Engineer: The target is an HTH iclR-type domain-containing protein, or possibly one domain of it: MREPAPWMQMPIDDRILEALDTSGLVLSPSVIAFNIDKSRSEVNRRLSELVDHGFVERVKRGYYEITNAGKQYLAGDIDPNDI

The starting design is an 81-residue minibinder: MSKKERAKELAKEFAELTREAIEIMETSSPGQNKILYALIFEGLKAKEEYLSSGGDDEDEEAFLIYINNAKKLIEQIRKEQ

The two are predicted to dock like this:
């Protein structure tokens, strides 16, 4: 069971991480936004925060994938307050 | 091979992947269909930019993301069948 950190915004951060983890793909903000029914600009802002906290990695400009830390968070295996 | 010829070759590859994706959408889950549709839609836009540029390297890199994503997702769906 995972617990979000104070810096996270819910449910959008979970939805972004789930889209990346379940697909196992390198995705653009546009594809993520369409998949989770959020705006691209909102997803962009959250992706920057997720990258800054090590849950998502920017593979190249405009393209993202989940990190091991992000996967561990979704699995309830880490305390996001320590990140 | 010229940049324009390579761009046409990659566009043909994506067209085949698009046909493949449409066929397997009949048997894939609703969630997989949504992301596959988004990949095809955005990939078509990346294709048009790539072709319009005459095969520019930056547009090629972006387009290859969609080709690789489509291949991976189609493979994943077929494994589940």
């Amino acid at each position: 069971m995972r617990e979000p950190a104070p810096w996270m915004q819910m449910p959008i951060d979970d939805r972004i991480l789930e889209a990346l983890d379940t697909s196992g793909l390198v995705l653009s903000p546009s594809v993520i936004a369409f998949n989770i029914d959020k705006s691209r600009s909102e997803v962009n802002r959250r992706l920057s925060e997720l990258v800054d906290h090590g849950f998502v990695e920017r593979v190249k400009r405009g393209y993202y994938e989940i990190t091991n830390a992000g996967k561990q968070y979704l699995a309830g295996d880490i305390d996001p307050n320590d990140i | 091979m010229s940049k324009k010829e390579r761009a046409k070759e990659l566009a043909k590859e994506f067209a085949e992947l698009t046909r493949e994706a449409i066929e397997i959408m009949e048997t894939s889950s609703p969630g997989q269909n949504k992301i596959l549709y988004a990949l095809i839609f955005e990939g078509l836009k990346a294709k048009e930019e790539y072709l319009s540029s005459g095969g520019d390297d930056e547009d090629e890199e972006a387009f290859l993301i969609y080709i690789n994503n489509a291949k991976k997702l189609i493979e994943q769906i077929r494994k589940e069948q």

Where does it sit?

Analyst: Every structure and binding outcome here comes from a model, not a measurement. The binder's second helix lies against target Val31, Phe34 and Asn35, on a helix. Its third runs along the target's Gly24 to Val26 loop and reaches strand residues Lys60 and Tyr63.

Engineer: Is Ile65Gly predicted to strengthen the binder's hold?

Analyst: No, predicted binding gets much weaker. Ile65, on the third helix, rests against target Lys60 and Tyr63, and the mutant cannot be placed reliably. Glycine removes that nonpolar contact and may also loosen the helix.

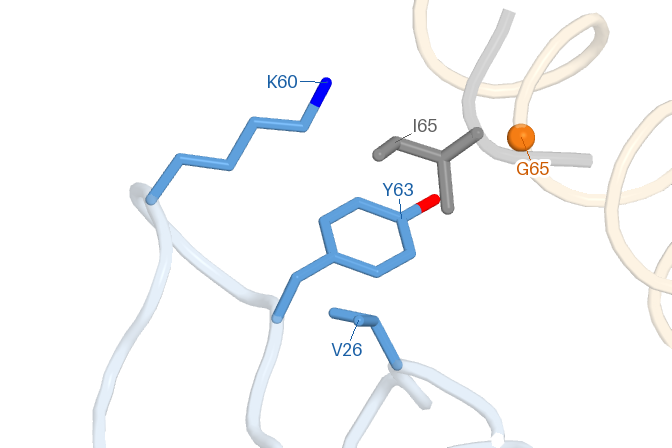
Ile65Gly near target Val26, Lys60 and Tyr63, with the old side chain gray, the new orange and the target blue. Only one of the repeated predictions is pictured each time, with dashes for its possible hydrogen bonds; the text follows the consensus of the predictions, so the two can differ.

Engineer: Would Glu42Tyr with Asn69Met make the binder better?

Analyst: Probably not; it looks far worse, with no dependable modelled position. Binder Glu42, on the second helix, touches target Ser30 and Val31. Asn69, on the third, touches target Leu25 and hydrogen-bonds to the Val26 backbone. Both become bulkier and less polar, but either could be responsible.

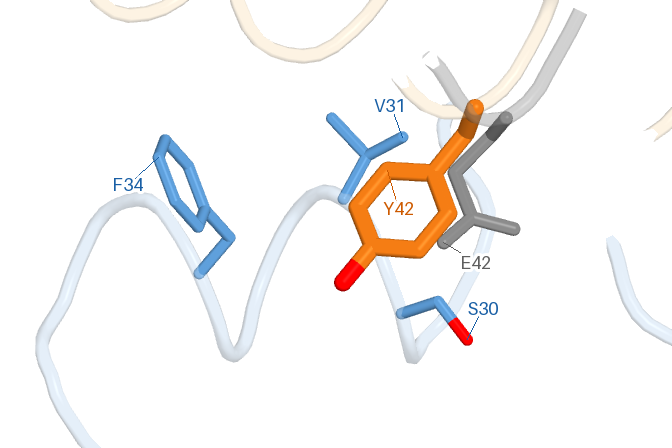
Glu42Tyr near target Ser30, Val31 and Phe34.

Engineer: Which way does predicted binding move for Ile35Arg with Glu61Asn?

Analyst: Sharply downward, and the placement becomes uncertain. Ile35, on the second helix, meets target Leu27, while Glu61, on the third, forms a salt bridge with target Lys60. The pair puts charge at a nonpolar contact and removes the bridging acid; their effects cannot be separated.

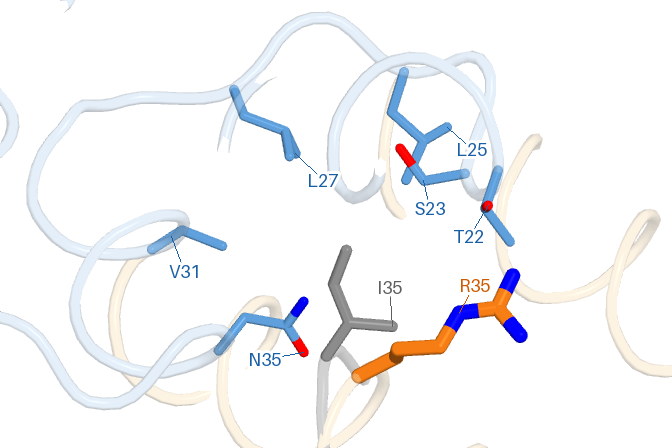
Ile35Arg, laid onto the earlier design's pose, near target Thr22, Ser23, Leu25, Leu27, Val31 and Asn35.

Engineer: Does Ile35Gln compromise binding relative to the best design so far?

Analyst: Yes, severely in the prediction, which finds no convincing arrangement. Replacing the isoleucine beside target Leu27 with a polar amide is enough, suggesting that this position prefers a hydrophobic side chain.

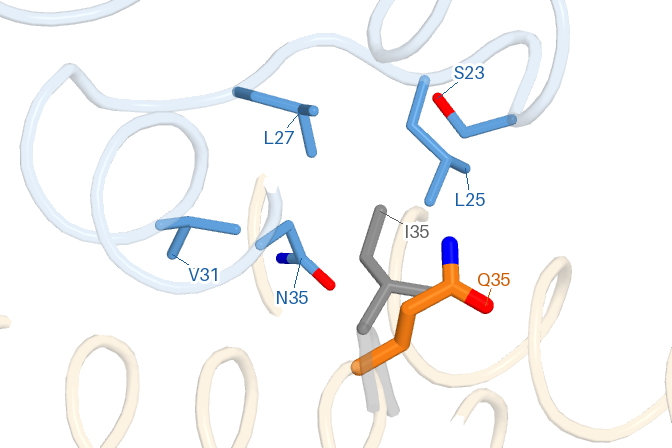
Ile35Gln near target Ser23, Leu25, Leu27, Val31 and Asn35.

Engineer: Do Tyr37Met and Ala62Tyr together strengthen the modelled hold?

Analyst: No, predicted binding gets weaker. On the second helix, Tyr37 lies against target Phe34, whereas methionine finds no lasting partner. On the third, Ala62 only grazes target Tyr63, whereas tyrosine contacts Lys60 and Tyr63 and hydrogen-bonds to the Arg61 backbone. Binder Leu39 also loses target Val31. The losses may outweigh the gains, though neither mutation is isolated. The starting design remains the best so far.

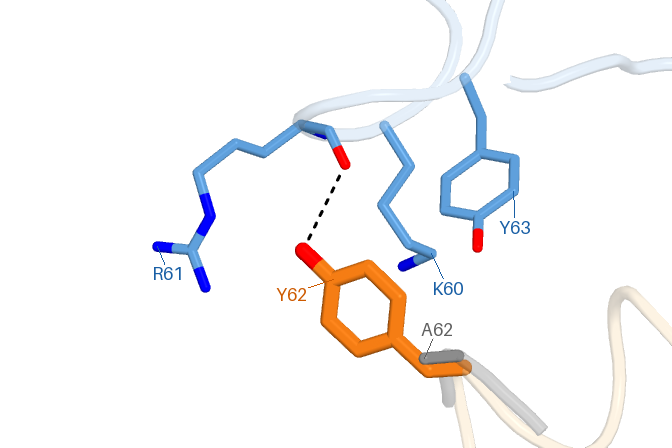
Ala62Tyr near target Lys60, Arg61 and Tyr63.

Engineer: Would Tyr66Glu improve the binder?

Analyst: Probably, yes, and by a large predicted margin. At this third-helix position, both residues touch and hydrogen-bond to target Tyr63, so the local contacts don't explain it. Elsewhere, binder Glu42 gains a hydrogen bond to target Ser28, and binder Ala62 settles against Tyr63. Binder Glu61 trades its salt bridge for simple contact with target Lys60, and binder Ile35 leaves target Leu27. The smaller side chain may let the binder reseat. This becomes the best design so far.

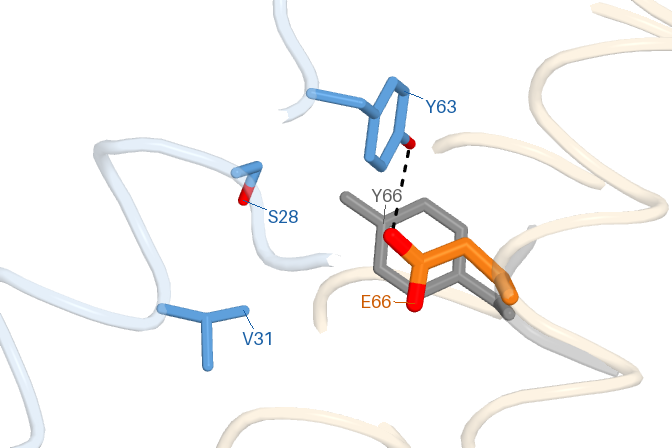
Tyr66Glu near target Ser28, Val31 and Tyr63.

Engineer: In which direction does Ala62Ser shift binding?

Analyst: Upward: predicted binding improves. Serine keeps alanine's contact with target Tyr63 and adds a hydrogen bond to target Lys60. That lysine also gains a hydrogen bond from the backbone of binder Glu58 and recovers its salt bridge with binder Glu61. A small hydroxyl seems to suit this polar spot, and Ser62 carries forward.

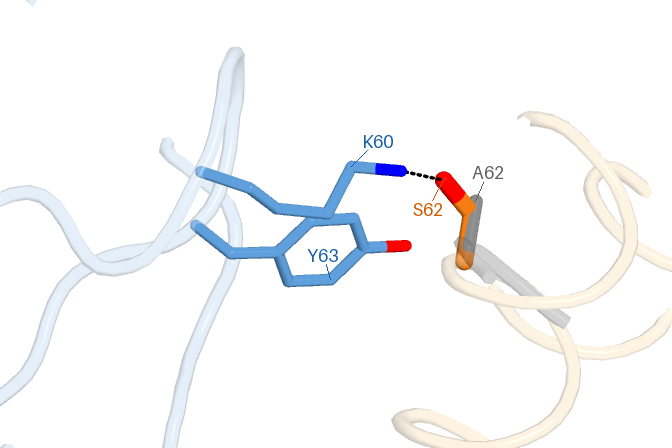
Ala62Ser near target Lys60 and Tyr63.

Engineer: Does Ile35Leu with Glu61Gly compromise binding against that design?

Analyst: No, it's a predicted improvement. Binder Ile35 by now only brushes target Val31 and Asn35, whereas leucine nestles against Asn35. Glycine gives up Glu61's salt bridge and most of its contact with target Lys60. Leucine's shape may fit better, but neither mutation can take the credit alone. Both join the best design so far.

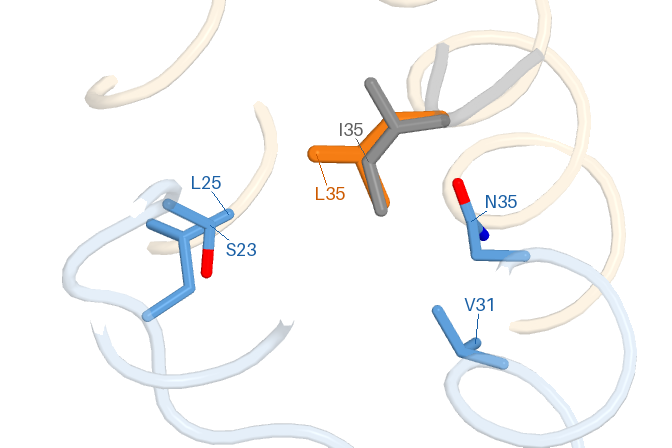
Ile35Leu near target Ser23, Leu25, Val31 and Asn35.

Engineer: Is Glu58Asp expected to tighten the hold?

Analyst: No, predicted binding stays roughly where it was. On the third helix, either acid forms salt bridges with target Lys60 and Arg61 and keeps the backbone hydrogen bond to Lys60. Those long, flexible partners can probably accommodate the shorter reach. Glu58 stays.

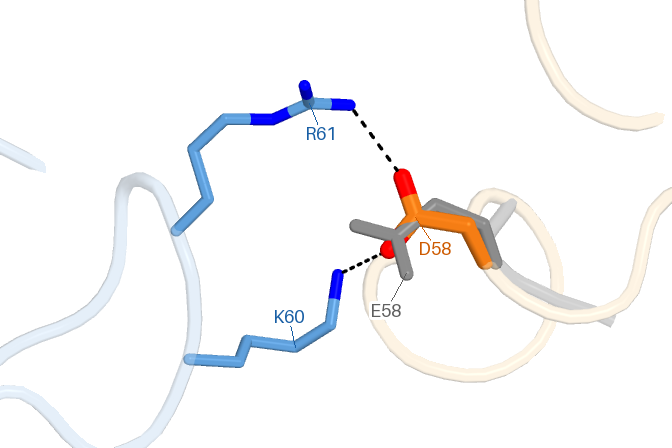
Glu58Asp near target Lys60 and Arg61.

Engineer: Would Glu16Lys with Glu58Asp make a better binder?

Analyst: Probably not; the prediction looks unchanged. Binder position 16, on the first helix, has no persistent target contact with either charge. Asp58 keeps its bonds to target Lys60 but here loses the bridge to Arg61, which suggests that bridge is dispensable. Neither mutation is kept.

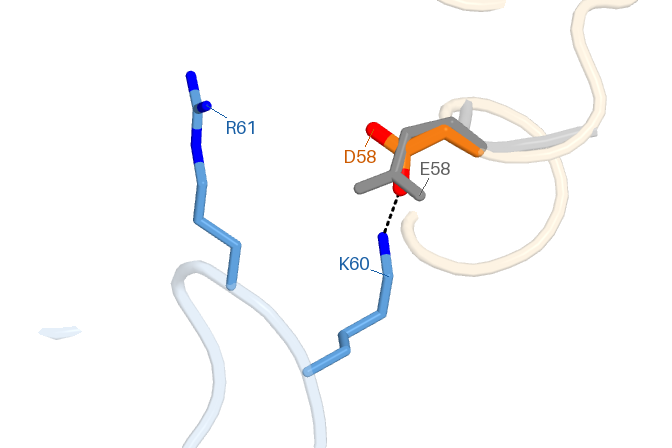
Glu58Asp near target Lys60 and Arg61.

Engineer: What direction does binding take with Leu39His?

Analyst: Downward: predicted binding deteriorates greatly. Leu39, on the second helix, contacts target Val31. Histidine keeps that and reaches target Leu25, as does binder Leu73, while binder Lys34 gains a hydrogen bond to the target's Phe34 backbone. However, binder Glu42 loses both its contact and its hydrogen bond with target Ser28. A polar ring probably fits poorly among these nonpolar groups, despite the added contacts.

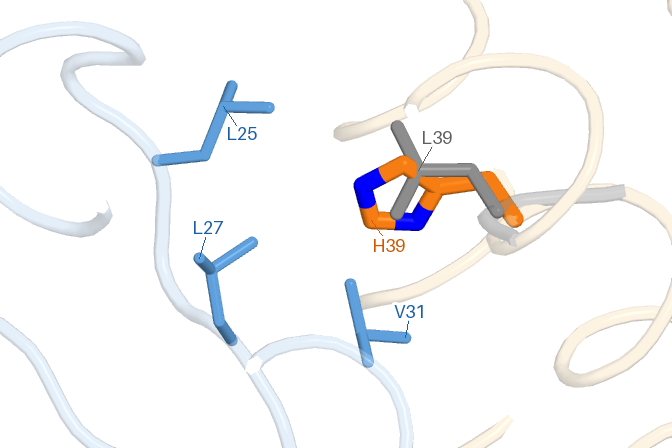
Leu39His near target Leu25, Leu27 and Val31.

Engineer: Does Lys34Arg compromise binding?

Analyst: No, it matches the best design so far in the prediction. Lys34, on the second helix, lies along target Phe34 and Asn35 and forms a salt bridge with Asp37. Arginine keeps the Phe34 contact and swaps the others for a hydrogen bond to that residue's backbone, apparently an even trade. Lysine stays.

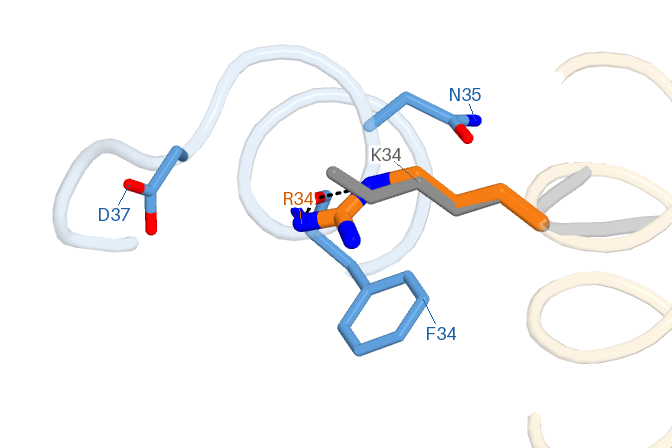
Lys34Arg near target Phe34, Asn35 and Asp37.

Engineer: Does Glu42Asp strengthen the computed hold?

Analyst: No, predicted binding is about level. Aspartate sits less snugly against target Ser28 but preserves the hydrogen bond to it and the contact with target Val31. That bond may matter more than side-chain length. Glu42 stays.

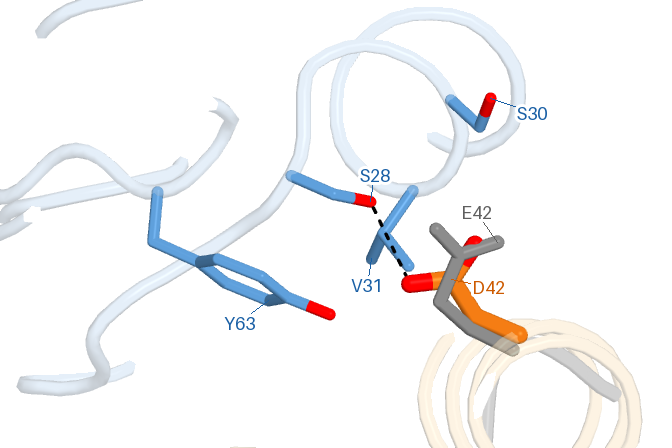
Glu42Asp near target Ser28, Ser30, Val31 and Tyr63.

Engineer: Would Asn69Leu make the binder better?

Analyst: Probably not; the prediction looks far worse. Leucine still touches target Leu25 but cannot replace asparagine's hydrogen bond to the target's Val26 backbone. Binder Glu42 also loses target Ser28, and binder Glu58 its backbone bond to target Lys60. The amide may help align the whole binder.

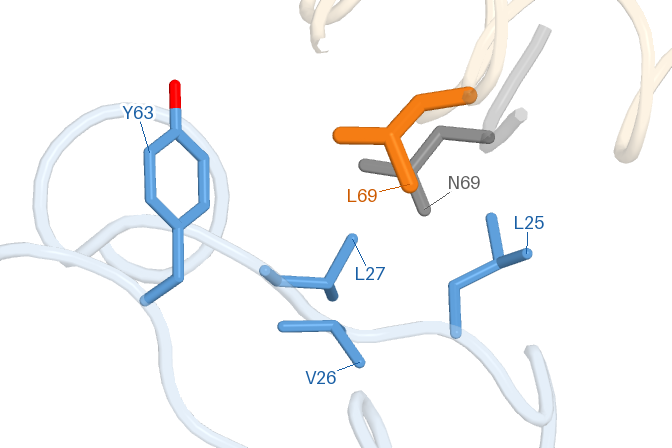
Asn69Leu near target Leu25, Val26, Leu27 and Tyr63.

Engineer: Which way does binding go for Leu35Ala with Leu39Phe?

Analyst: Steeply downward in the prediction, with no trustworthy placement. These binder leucines contact target Asn35 and Val31, respectively. Alanine could leave a gap and phenylalanine could crowd the interface, but the pair doesn't reveal which matters.

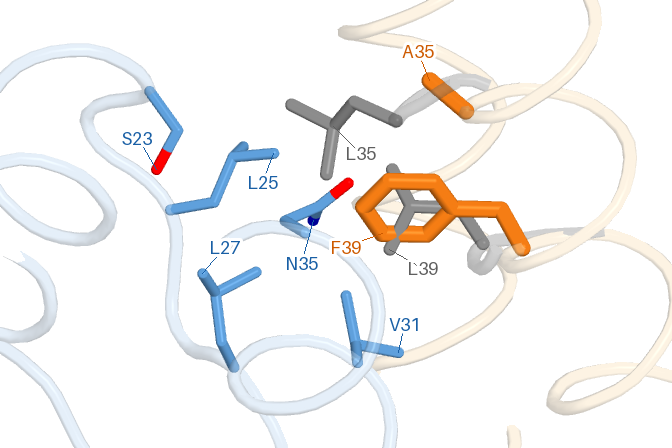
Leu35Ala and Leu39Phe near target Ser23, Leu25, Leu27, Val31 and Asn35.

Engineer: Does Asn69Met compromise binding relative to the best design so far?

Analyst: Yes, predicted binding is plainly weaker. Methionine touches target Leu25 and Val26 but lacks asparagine's backbone hydrogen bond. Binder Glu42 shifts from target Ser28 to Ser30, and binder Lys34 gains a hydrogen bond to the target's Asn35 backbone. As with leucine, nonpolar contact seems a poor substitute for the amide.

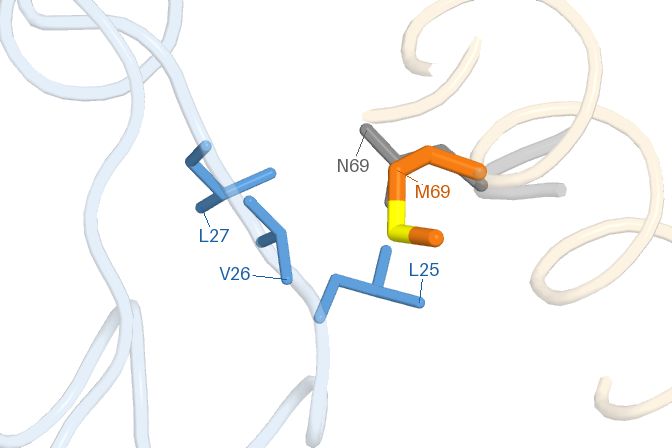
Asn69Met near target Leu25, Val26 and Leu27.

Engineer: Which design comes out best overall?

Analyst: The one carrying Ile35Leu, Glu61Gly, Ala62Ser and Tyr66Glu, which has a confidently modelled interface and is predicted to bind far better than the start: MSKKERAKELAKEFAELTREAIEIMETSSPGQNKLLYALIFEGLKAKEEYLSSGGDDEDEGSFLIEINNAKKLIEQIRKEQ

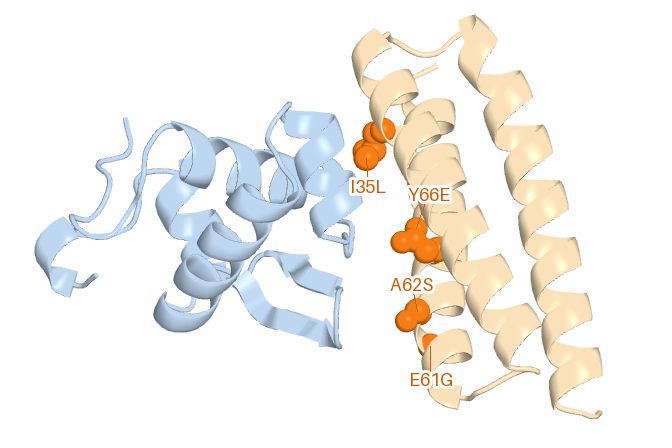
The whole final complex, target pale blue and binder pale orange, with side chains that differ from the start as orange spheres.

Engineer: So what does this target want from a binder?

Analyst: The predictions favor a nonpolar core with well-placed polar contacts. On the binder's second helix, Leu35, Tyr37, Ala38 and Leu39 cover target Val31, Phe34 and Asn35. Either acid at 42 can bond to target Ser28, and either lysine or arginine serves at 34.

On the third helix, they favor Ile65 against target Val26, Lys60 and Tyr63, serine over alanine at 62, and glutamate over tyrosine at 66. An acid at 58 pairs with target Lys60, and Asn69 bonds to the target's Val26 backbone.

They disfavor glycine at binder position 65, glutamine at 35, histidine at 39, and leucine or methionine at 69. Extra contacts are not expected to help if they cost the hydrogen bonds to target Ser28 and Val26.